Mutating a minibinder against a Bacteroidota sigma-70 factor

The target was a DNA-directed RNA polymerase sigma-70 factor from Bacteroidota, one of the proteins that guide bacterial RNA polymerase to promoters. The site was a largely helical surface in its C-terminal half, mixing hydrophobic and charged side chains.

Target sequence: MNQETFKTSVFVHKDKLFRFARRILVSDDEAYDVVQEILMKLWEKRNSLAEVSNIEAYAMRMVNNECVNRLRKFDVRENYKNVVQTDWCIQHEQQEIKPLILNLIDQLPDKQRKVMHLKDVEELEIKEIAGILEMEENTIRVNLMRARQKVREQLEVFFEHEERAINYK

Starting binder, a 63-residue design with three helices: MSKKLTKKKRELKAIIKAYNKLMKKAEDGEFDEELSEALSYLFSLFLKYAKHMTAAEVYEILQ

Predicted starting complex, target first:
Amino acid sequence: MNQETFKTSVFVHKDKLFRFARRILVSDDEAYDVVQEILMKLWEKRNSLAEVSNIEAYAMRMVNNECVNRLRKFDVRENYKNVVQTDWCIQHEQQEIKPLILNLIDQLPDKQRKVMHLKDVEELEIKEIAGILEMEENTIRVNLMRARQKVREQLEVFFEHEERAINYK
Amino acid sequence: MSKKLTKKKRELKAIIKAYNKLMKKAEDGEFDEELSEALSYLFSLFLKYAKHMTAAEVYEILQ
């Protein structure tokens, strides 16, 4: 595989890889580092990629595995806080809705967050997600519905808060 | 509601209504693969259509 074919079949996925890594790590700098490492590894093995039927899913699996390794190292040192909560939802009346919803996804437990991101944000197929996350399809379906329900519930709380703010003016 | 709706806002309203209707079916136990795919598609469309809309604008659409 030459440089041009690598660009059109592998590198074209870089933004999706970044969005996924960012969803897991909640750090722009670390997500960029992961994507950079995965793209370099894919380039090194580029001549064996012809055996891979779905390069996007293969790269996503590599991103997931590297992110898991990084989070495990943080947990061992006890420097990583698993609570990601911002004032975004509180200071929000003129803020764009898309960042708000993506922030709600960021607050989901790990499996729910990954599954909803891959399925509902990136529109991957259930069988692709199973290969990426090494999860059974039924487990993915359960986590997906729990994720969707939790995000919807948090949006309802958000809009109830907006209604009260409007009524006090 | 006598607000001026752009084509984009009218389409977003339809997407939200469809999504909420399908989520209600899923919560009532009517979940299947076809429903899940429709929810995924509608969620992705919502994010594309609402990209630069404020939370207040979306709230007004839900009214």
């Amino acid at each position: 595989m030459n440089q041009e074919t690598f660009k059109t079949s592998v590198f074209v996925h870089k933004d999706k890889l970044f969005r996924f890594a960012r969803r897991i790590l909640v750090s722009d700098d670390e997500a960029y580092d992961v994507v950079q490492e995965i793209l370099m590894k894919l380039w090194e093995k580029r001549n064996s990629l012809a055996e891979v039927s779905n390069i996007e899913a293969y790269a996503m699996r590599m991103v997931n595995n590297e992110c898991v390794n990084r989070l495990r190292k943080f947990d061992v040192r006890e420097n990583y806080k698993n609570v990601v909560q911002t004032d975004w939802c509180i200071q929000h009346e003129q803020q764009e809705i898309k960042p708000l919803i993506l922030n709600l996804i960021d607050q989901l437990p790990d499996k729910q967050r990954k599954v909803m991101h891959l399925k509902d944000v990136e529109e991957l197929e259930i069988k692709e997600i199973a290969g990426i996350l090494e999860m059974e399809e039924n487990t993915i379906r359960v986590n997906l519905m729990r994720a969707r329900q939790k995000v919807r519930e948090q949006l309802e709380v958000f809009f109830e808060h907006e209604e009260r703010a409007i009524n006090y003016k | 509601m006598s607000k001026k709706l752009t084509k984009k806002k009218r389409e977003l309203k339809a997407i939200i209504k469809a999504y909420n209707k399908l989520m209600k079916k899923a919560e009532d136990g009517e979940f299947d693969e076809e429903l899940s795919e429709a929810l995924s598609y509608l969620f992705s469309l919502f994010l594309k259509y609402a990209k630069h809309m404020t939370a207040a604008e979306v709230y007004e659409i839900l009214q």

All structures and outcomes here were computed, and none was measured in an assay. Each trial was compared with the reference, the best design up to that point. Residues numbered up to 63 are the binder's, and higher numbers are the target's.

Trial 1 combined Ser44His, His52Arg and Met53Tyr. Ser44 in helix 2 had hydrogen-bonded to target Glu123, while in the following loop His52 grazed Glu96 and Met53 made a backbone hydrogen bond with Ile97. The set was predicted to be neutral and was not kept. The pose shifted, His44 bonded to Asp120, and both loop positions lost steady contact. New contacts may have offset the losses.

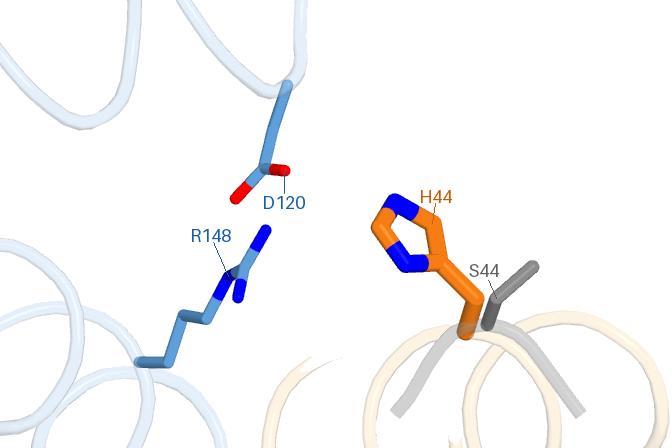
Ser44His with target Asp120 and Arg148, the old binder laid onto the new pose (old side chain gray, new orange, target residues blue). Each close-up shows one of several predicted models, with close polar atoms joined by dashes; the description keeps to bonds found in a majority of the models.

Trial 2 made Glu27Arg, Glu37Leu and Leu47Gln. Glu27 in helix 1 and Glu37 in helix 2 had formed salt bridges with target Arg152 and Lys119 respectively, and Leu47 had rested against Lys98. The variant came out far behind in the prediction. It could not be placed reliably on the target, perhaps because it gave up both bridges and brought a positive charge near Arg152.

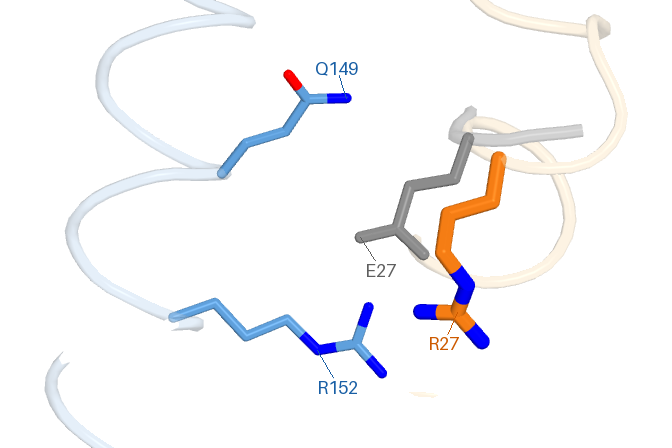
Glu27Arg with target Gln149 and Arg152, the variant laid onto the earlier pose.

Trial 3 replaced the same Arg152 partner through Glu27Phe, alongside Val58Thr and Leu62Ile in helix 3, where the old residues had touched target Ile97 and Phe159. These mutations were predicted to be tolerated, with no gain. Phe27 lay against Gln149, and Thr58 and Ile62 kept their partners. The salt bridge at position 27 thus appeared dispensable.

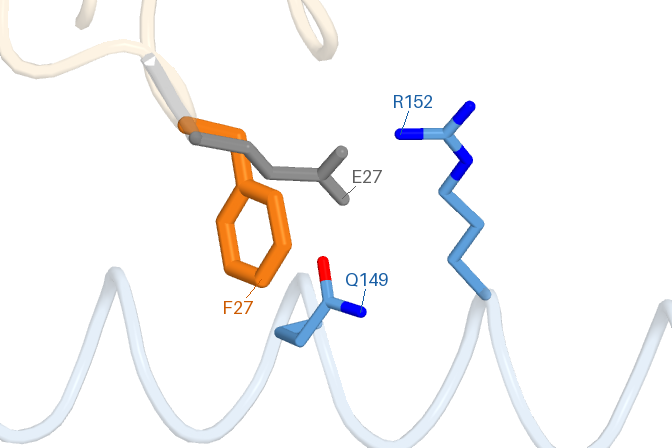
Glu27Phe with target Gln149 and Arg152.

Trial 4 introduced Glu27Leu, Ala55Gln and Leu62Met. Glu27 again had target Arg152 as its partner and Leu62 had Phe159, while Ala55 in helix 3 touched Phe158 and bonded to the Gln95 backbone. The variant was a better predicted binder and became the reference. Leu27 packed against Gln149, Gln55 added Ile97 and Leu100, and the longer, flexible Met62 reached Arg152 and Leu155 as well as Phe159. Broader packing plausibly helped, though no mutation was isolated.

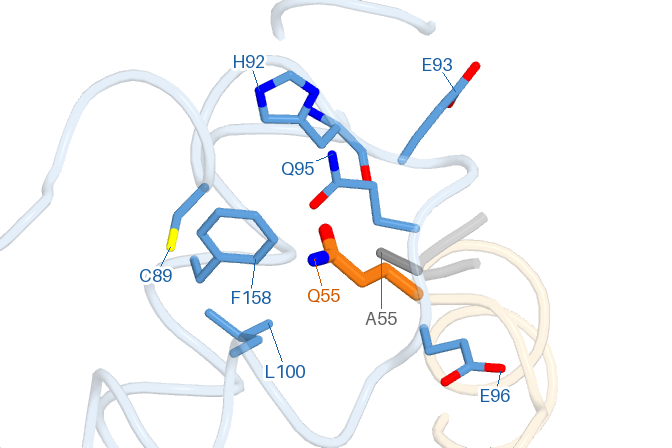
Ala55Gln amid target residues including Gln95, Leu100 and Phe158.

Trial 5 applied Tyr49Lys, Gln55Ala and Tyr59Lys. Tyr49 in helix 2 had no lasting target contact, Gln55 had the contacts just described, and Tyr59 in helix 3 lay against target Phe159 and hydrogen-bonded to Glu163. This combination was predicted to boost binding and became the reference, carrying Leu27 and Met62 forward. Lys49 stayed clear of the target, Ala55 touched Glu93 and kept its backbone bond, and Lys59 retained Phe159. The contacts did not readily explain the gain, although added positive charge may have suited this glutamate-rich part of the target.

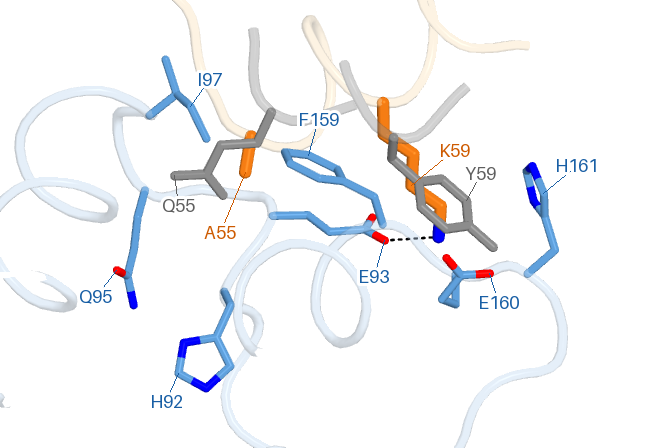
Gln55Ala and Tyr59Lys amid target residues including Glu93, Gln95 and Phe159.

Trial 6 comprised Asn20Asp, Glu33Leu and Ala55Gln. Asn20 in helix 1 had no steady partner, Glu33 in helix 2 formed a salt bridge with target Arg141, and Ala55 touched Glu93 and Gln95. The prediction was essentially unchanged, so the reference stayed. Asp20 paired with Arg152, Leu33 packed against Arg141, and Gln55 again reached Ile97 and Leu100. One salt bridge may simply have replaced another.

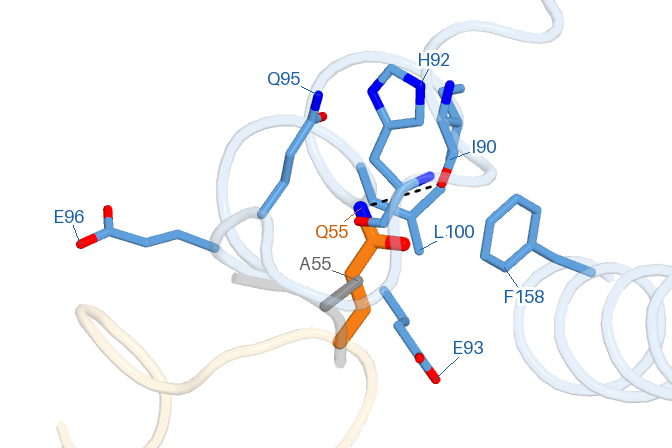
Ala55Gln amid target residues including Glu93, Gln95 and Leu100.

Trial 7 tested Ile15Val, Asp32Asn and Ala50Ser. Ile15 in helix 1 and Asp32 in the first loop had no regular target contact, and Ala50 in helix 2 only brushed target Ile97. Together they were predicted to be neutral. Each replacement behaved like its predecessor, as might be expected of conservative changes outside the main interface.

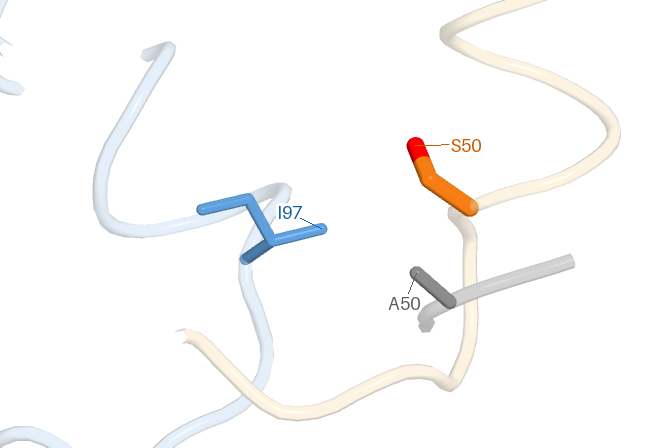
Ala50Ser with target Ile97.

Trial 8 brought in Tyr19Asp, Glu37Arg and Lys51Arg. Tyr19 in helix 1 had grazed target Arg148, Glu37 paired with Lys119, and loop residue Lys51 lightly touched Glu96 and Lys98. The result was a much poorer predicted binder. Asp19 gained a salt bridge with Arg152 and Arg51 remained marginal, but Arg37 found no partner. Reversing the charge opposite Lys119 was a likely cost, and losing the Tyr19 ring may have added to it.

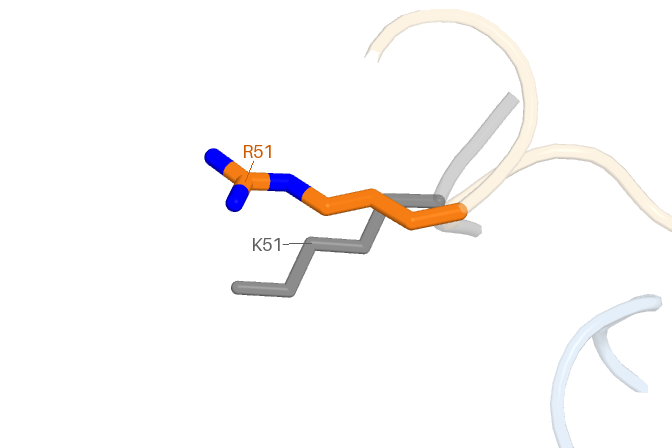
Lys51Arg, the old binder laid onto the new pose, with no target residue close enough to draw.

Trial 9 grouped Ala26Glu, Leu39Lys and His52Tyr. Ala26 in helix 1 and His52 had only skimmed target Met145 and Glu96, whereas Leu39 in helix 2 packed against Arg148. The set was predicted to be deleterious. Tyr52 settled on Glu96, but neither Glu26 nor Lys39 held a contact, and binder Met23 lost Met145. Lysine was probably a poor substitute for a leucine lying against a positively charged arginine.

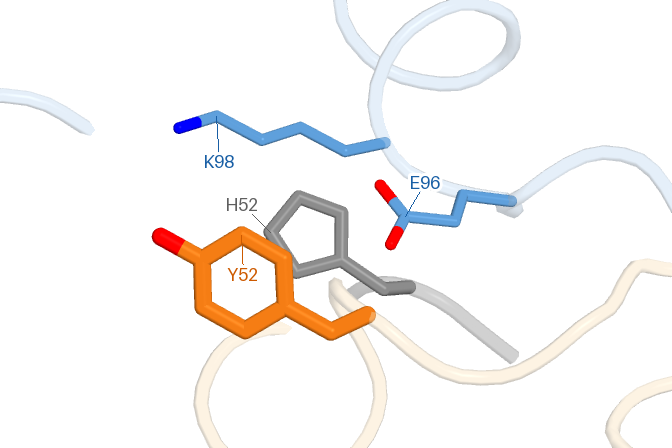
His52Tyr with target Glu96 and Lys98, the old binder laid onto the new pose.

Trial 10 made Leu27Ala, Glu33Ala and Phe46Tyr. Leu27 had touched target Gln149, Glu33 paired with Arg141, and Phe46 in helix 2 covered Ile97 and Ile101. Predicted binding diminished sharply. Ala27 lost contact, Ala33 hardly reached Arg141, and Tyr46 kept only Ile101. The alanines were presumably too short, and a hydroxyl may have been unwelcome among the isoleucines.

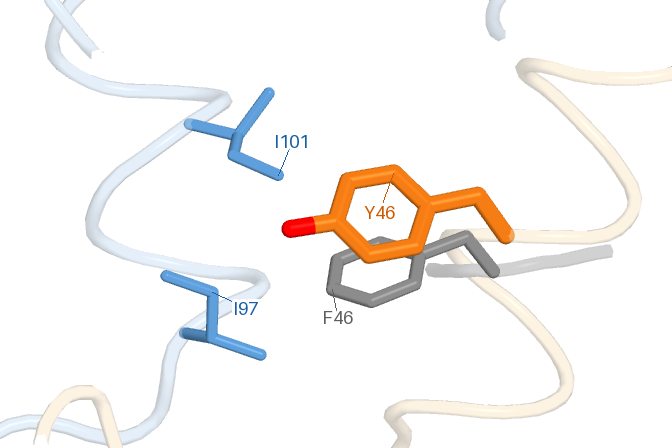
Phe46Tyr with target Ile97 and Ile101.

Trial 11 combined Phe31Tyr, Ser40Arg and Lys51Trp. Phe31 in the first loop had packed against target Ile126, Arg141 and Met145. Ser40 in helix 2 touched Lys119 and hydrogen-bonded to Asp120 and Arg148, and Lys51 sat at the margin by Glu96 and Lys98. The mutations were predicted to be severely damaging. No dependable pose emerged, but a long positive side chain between Lys119 and Arg148 could have caused both crowding and repulsion.

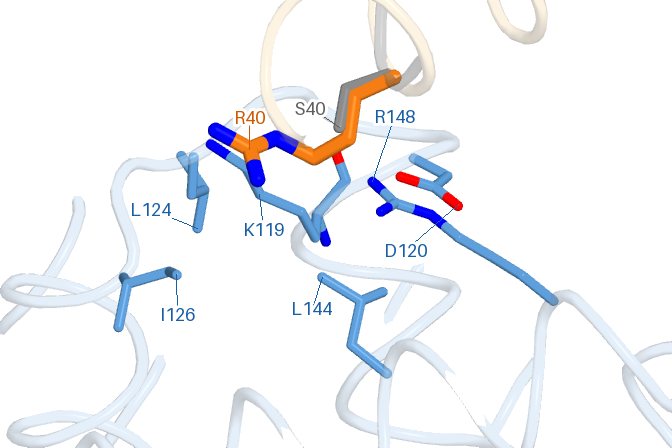
Ser40Arg amid target residues including Lys119, Asp120 and Arg148, the variant laid onto the earlier pose.

Trial 12 used Phe31Asp, Glu33Trp and Met53Lys. Phe31 had covered target Ile126, Arg141 and Met145, Glu33 paired with Arg141, and Met53 bonded to the Ile97 backbone. The variant came out level in the prediction and was not adopted. Asp31 took over the Arg141 salt bridge, while Trp33 spread across Ile126, Glu137, Asn138 and Arg141, so the acid and the ring seemed to have traded jobs. Lys53 preserved the backbone bond, which needs no particular side chain.

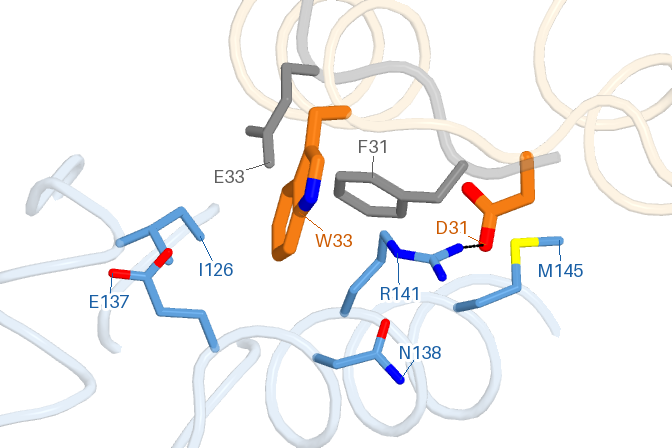
Glu33Trp and Phe31Asp amid target residues including Ile126, Arg141 and Met145.

Trial 13 introduced Leu39Ile, Ala50Leu and Ala56Asn. Leu39 had lain against target Arg148, Ala50 brushed Ile97, and Ala56 in helix 3 packed on Glu93 and bonded to its backbone. This design fell behind in the prediction. Ile39 kept Arg148 and Leu50 reached Ile97 and Lys98, but Asn56 lost the backbone bond, binder Phe46 lost Ile97, and Lys59 lost Phe159. The extra bulk may have displaced useful contacts.

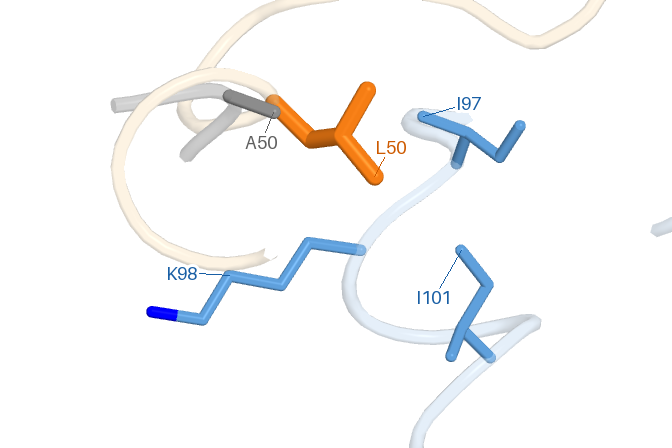
Ala50Leu with target Ile97, Lys98 and Ile101.

Trial 14 applied Phe31Tyr, Leu39Phe and Thr54Ser. Phe31 had contacted target Ile126, Arg141 and Met145, Leu39 contacted Arg148, and loop residue Thr54 rested on Gln94 and Gln95. The trio was predicted to be strongly deleterious. Tyr31 retained only Met145, Phe39 stayed on Arg148, and Ser54 made only glancing contacts. Weaker packing in both loops, or a poorly fitting ring at 39, could have been responsible.

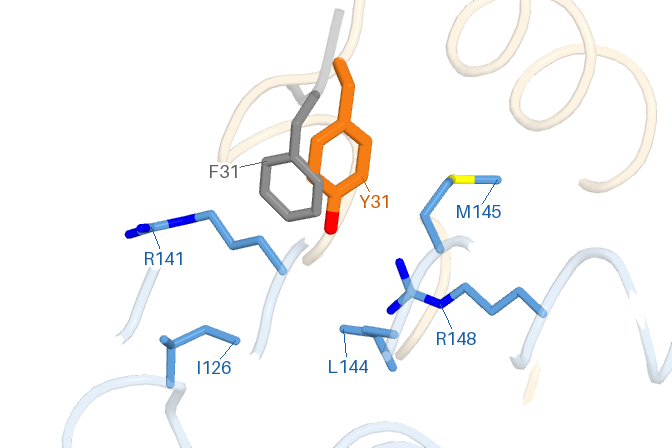
Phe31Tyr amid target residues including Ile126, Arg141 and Met145.

Trial 15 tested Ser40Asp, His52Asn and Ala55Val. Ser40 had bonded to target Asp120 and Arg148, His52 grazed Glu96, and Ala55 touched Glu93 and Gln95. All three together were predicted to be tolerated, without improving on the reference. Asp40 formed a salt bridge with Arg148, Asn52 remained peripheral, and Val55 added Ile97 and Phe159. Unlike arginine, aspartate at 40 was compact and complemented the nearby positive charges, which may explain its acceptance.

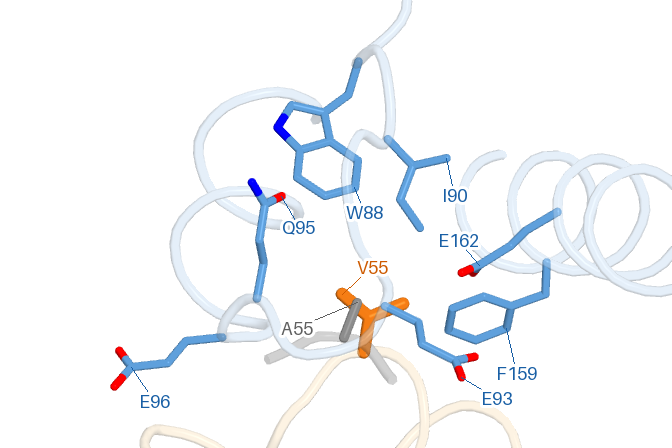
Ala55Val amid target residues including Glu93, Gln95 and Phe159.

Trial 16 changed helix 2 through Glu37Leu, Leu39Tyr and Tyr41Phe. Glu37 had paired with target Lys119, Leu39 packed against Arg148, and Tyr41 skimmed Glu123. The variant was a far poorer predicted binder. Leu37 scarcely touched Lys119, Tyr39 contacted Asp120 and Arg148, and Phe41 had no steady partner. The lost salt bridge was again a suspect, as was a ring at 39.

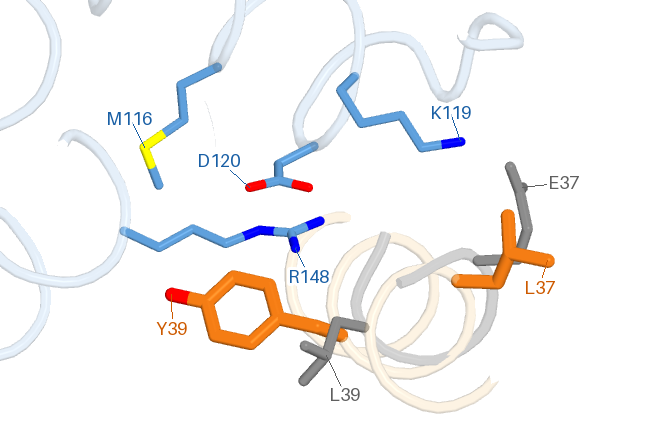
Leu39Tyr and Glu37Leu with target Met116, Lys119, Asp120 and Arg148.

Trial 17 made Tyr19Arg, Lys48Arg and Ala50Leu. The old residues had only light contacts, with target Arg148, Glu123 and Ile97 respectively. The changes were predicted to be highly damaging. The complex could not be modelled with confidence, leaving the cause uncertain. Tyr19 and Ala50 may have supported the binder's own packing, and Arg19 may have been repelled by Arg148 and Arg152.

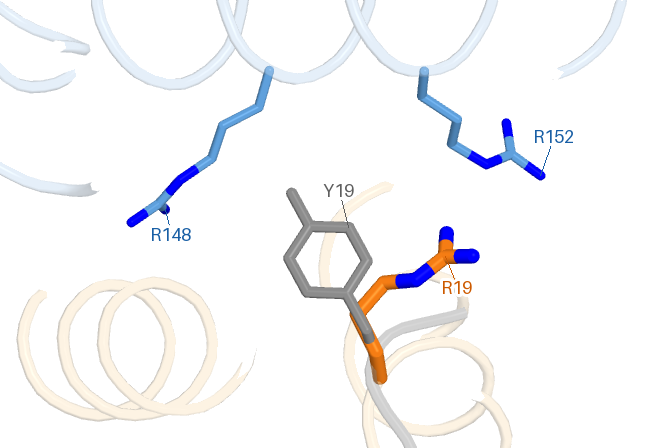
Tyr19Arg with target Arg148 and Arg152, the variant laid onto the earlier pose.

Trial 18 combined Tyr41Thr, Phe43Val and Met62Phe. Tyr41 had grazed target Glu123, Phe43 in helix 2 packed against Ile101, Ile105, Met116 and Asp120, and Met62 touched Phe159. The set was predicted to diminish binding. Thr41 lost contact, and Val43 touched only Asp120 and Arg148, although Phe62 added Arg152, Leu155 and Glu156. Valine was probably too small to fill the hydrophobic patch.

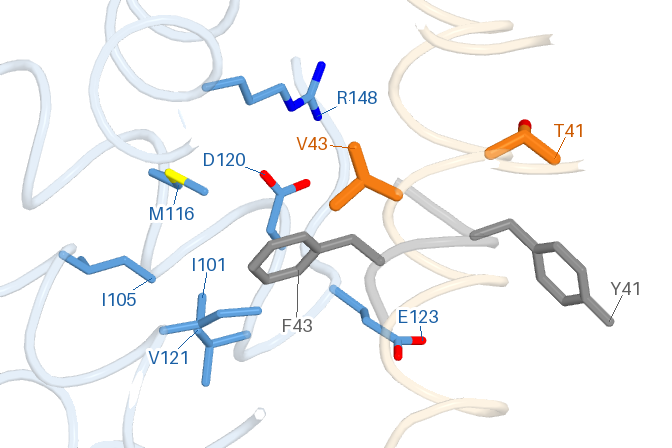
Phe43Val and Tyr41Thr amid target residues including Ile101, Ile105, Met116 and Glu123.

The best design overall came from trial 5 and differed from the start by Glu27Leu, Tyr49Lys, Tyr59Lys and Leu62Met. It came out far ahead of the starting binder in the prediction, with a confidently modelled interface.

Final sequence: MSKKLTKKKRELKAIIKAYNKLMKKALDGEFDEELSEALSYLFSLFLKKAKHMTAAEVKEIMQ

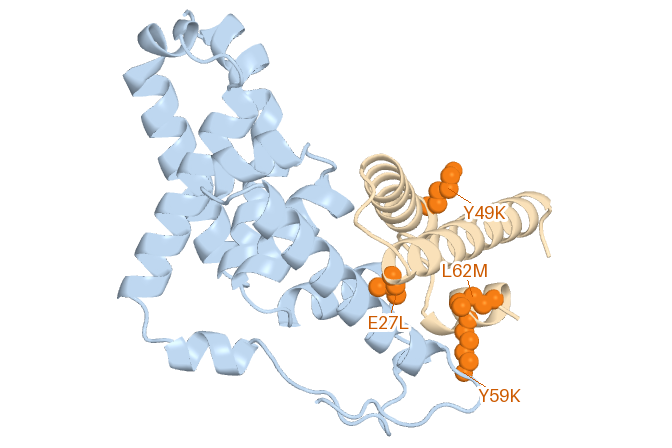
The final complex, with the target pale blue, the binder pale orange and the side chains that differ from the start as orange spheres.

Since mutations came in groups, the preferences of single positions remain inferences. The predictions favored an interface carried by binder helix 2, with Phe43 and Phe46 covering the target's Ile97, Ile101, Ile105 and Met116, and Leu47 alongside. They favored Glu37 opposite Lys119, Leu39 against Arg148, and a compact serine or aspartate at 40. Every variant that replaced Glu37 or Leu39 was a poorer predicted binder.

Around target Arg141, the predictions favored a ring and an acid at binder positions 31 and 33 in either order, although leucine was also tolerated at 33. They favored a sizeable hydrophobic residue at 27 against Gln149, and Lys59 and Met62 against Phe159. Backbone hydrogen bonds from positions 53 to 56 fastened the target's Glu93 to Ile97 stretch, with some side-chain freedom at 53 and 55. The changes to avoid, on these predictions, were positive charges facing Lys119, Arg148 or Arg152, tyrosine at 31 or 46, a smaller residue at 43, added bulk at 50, and a charged replacement for Tyr19.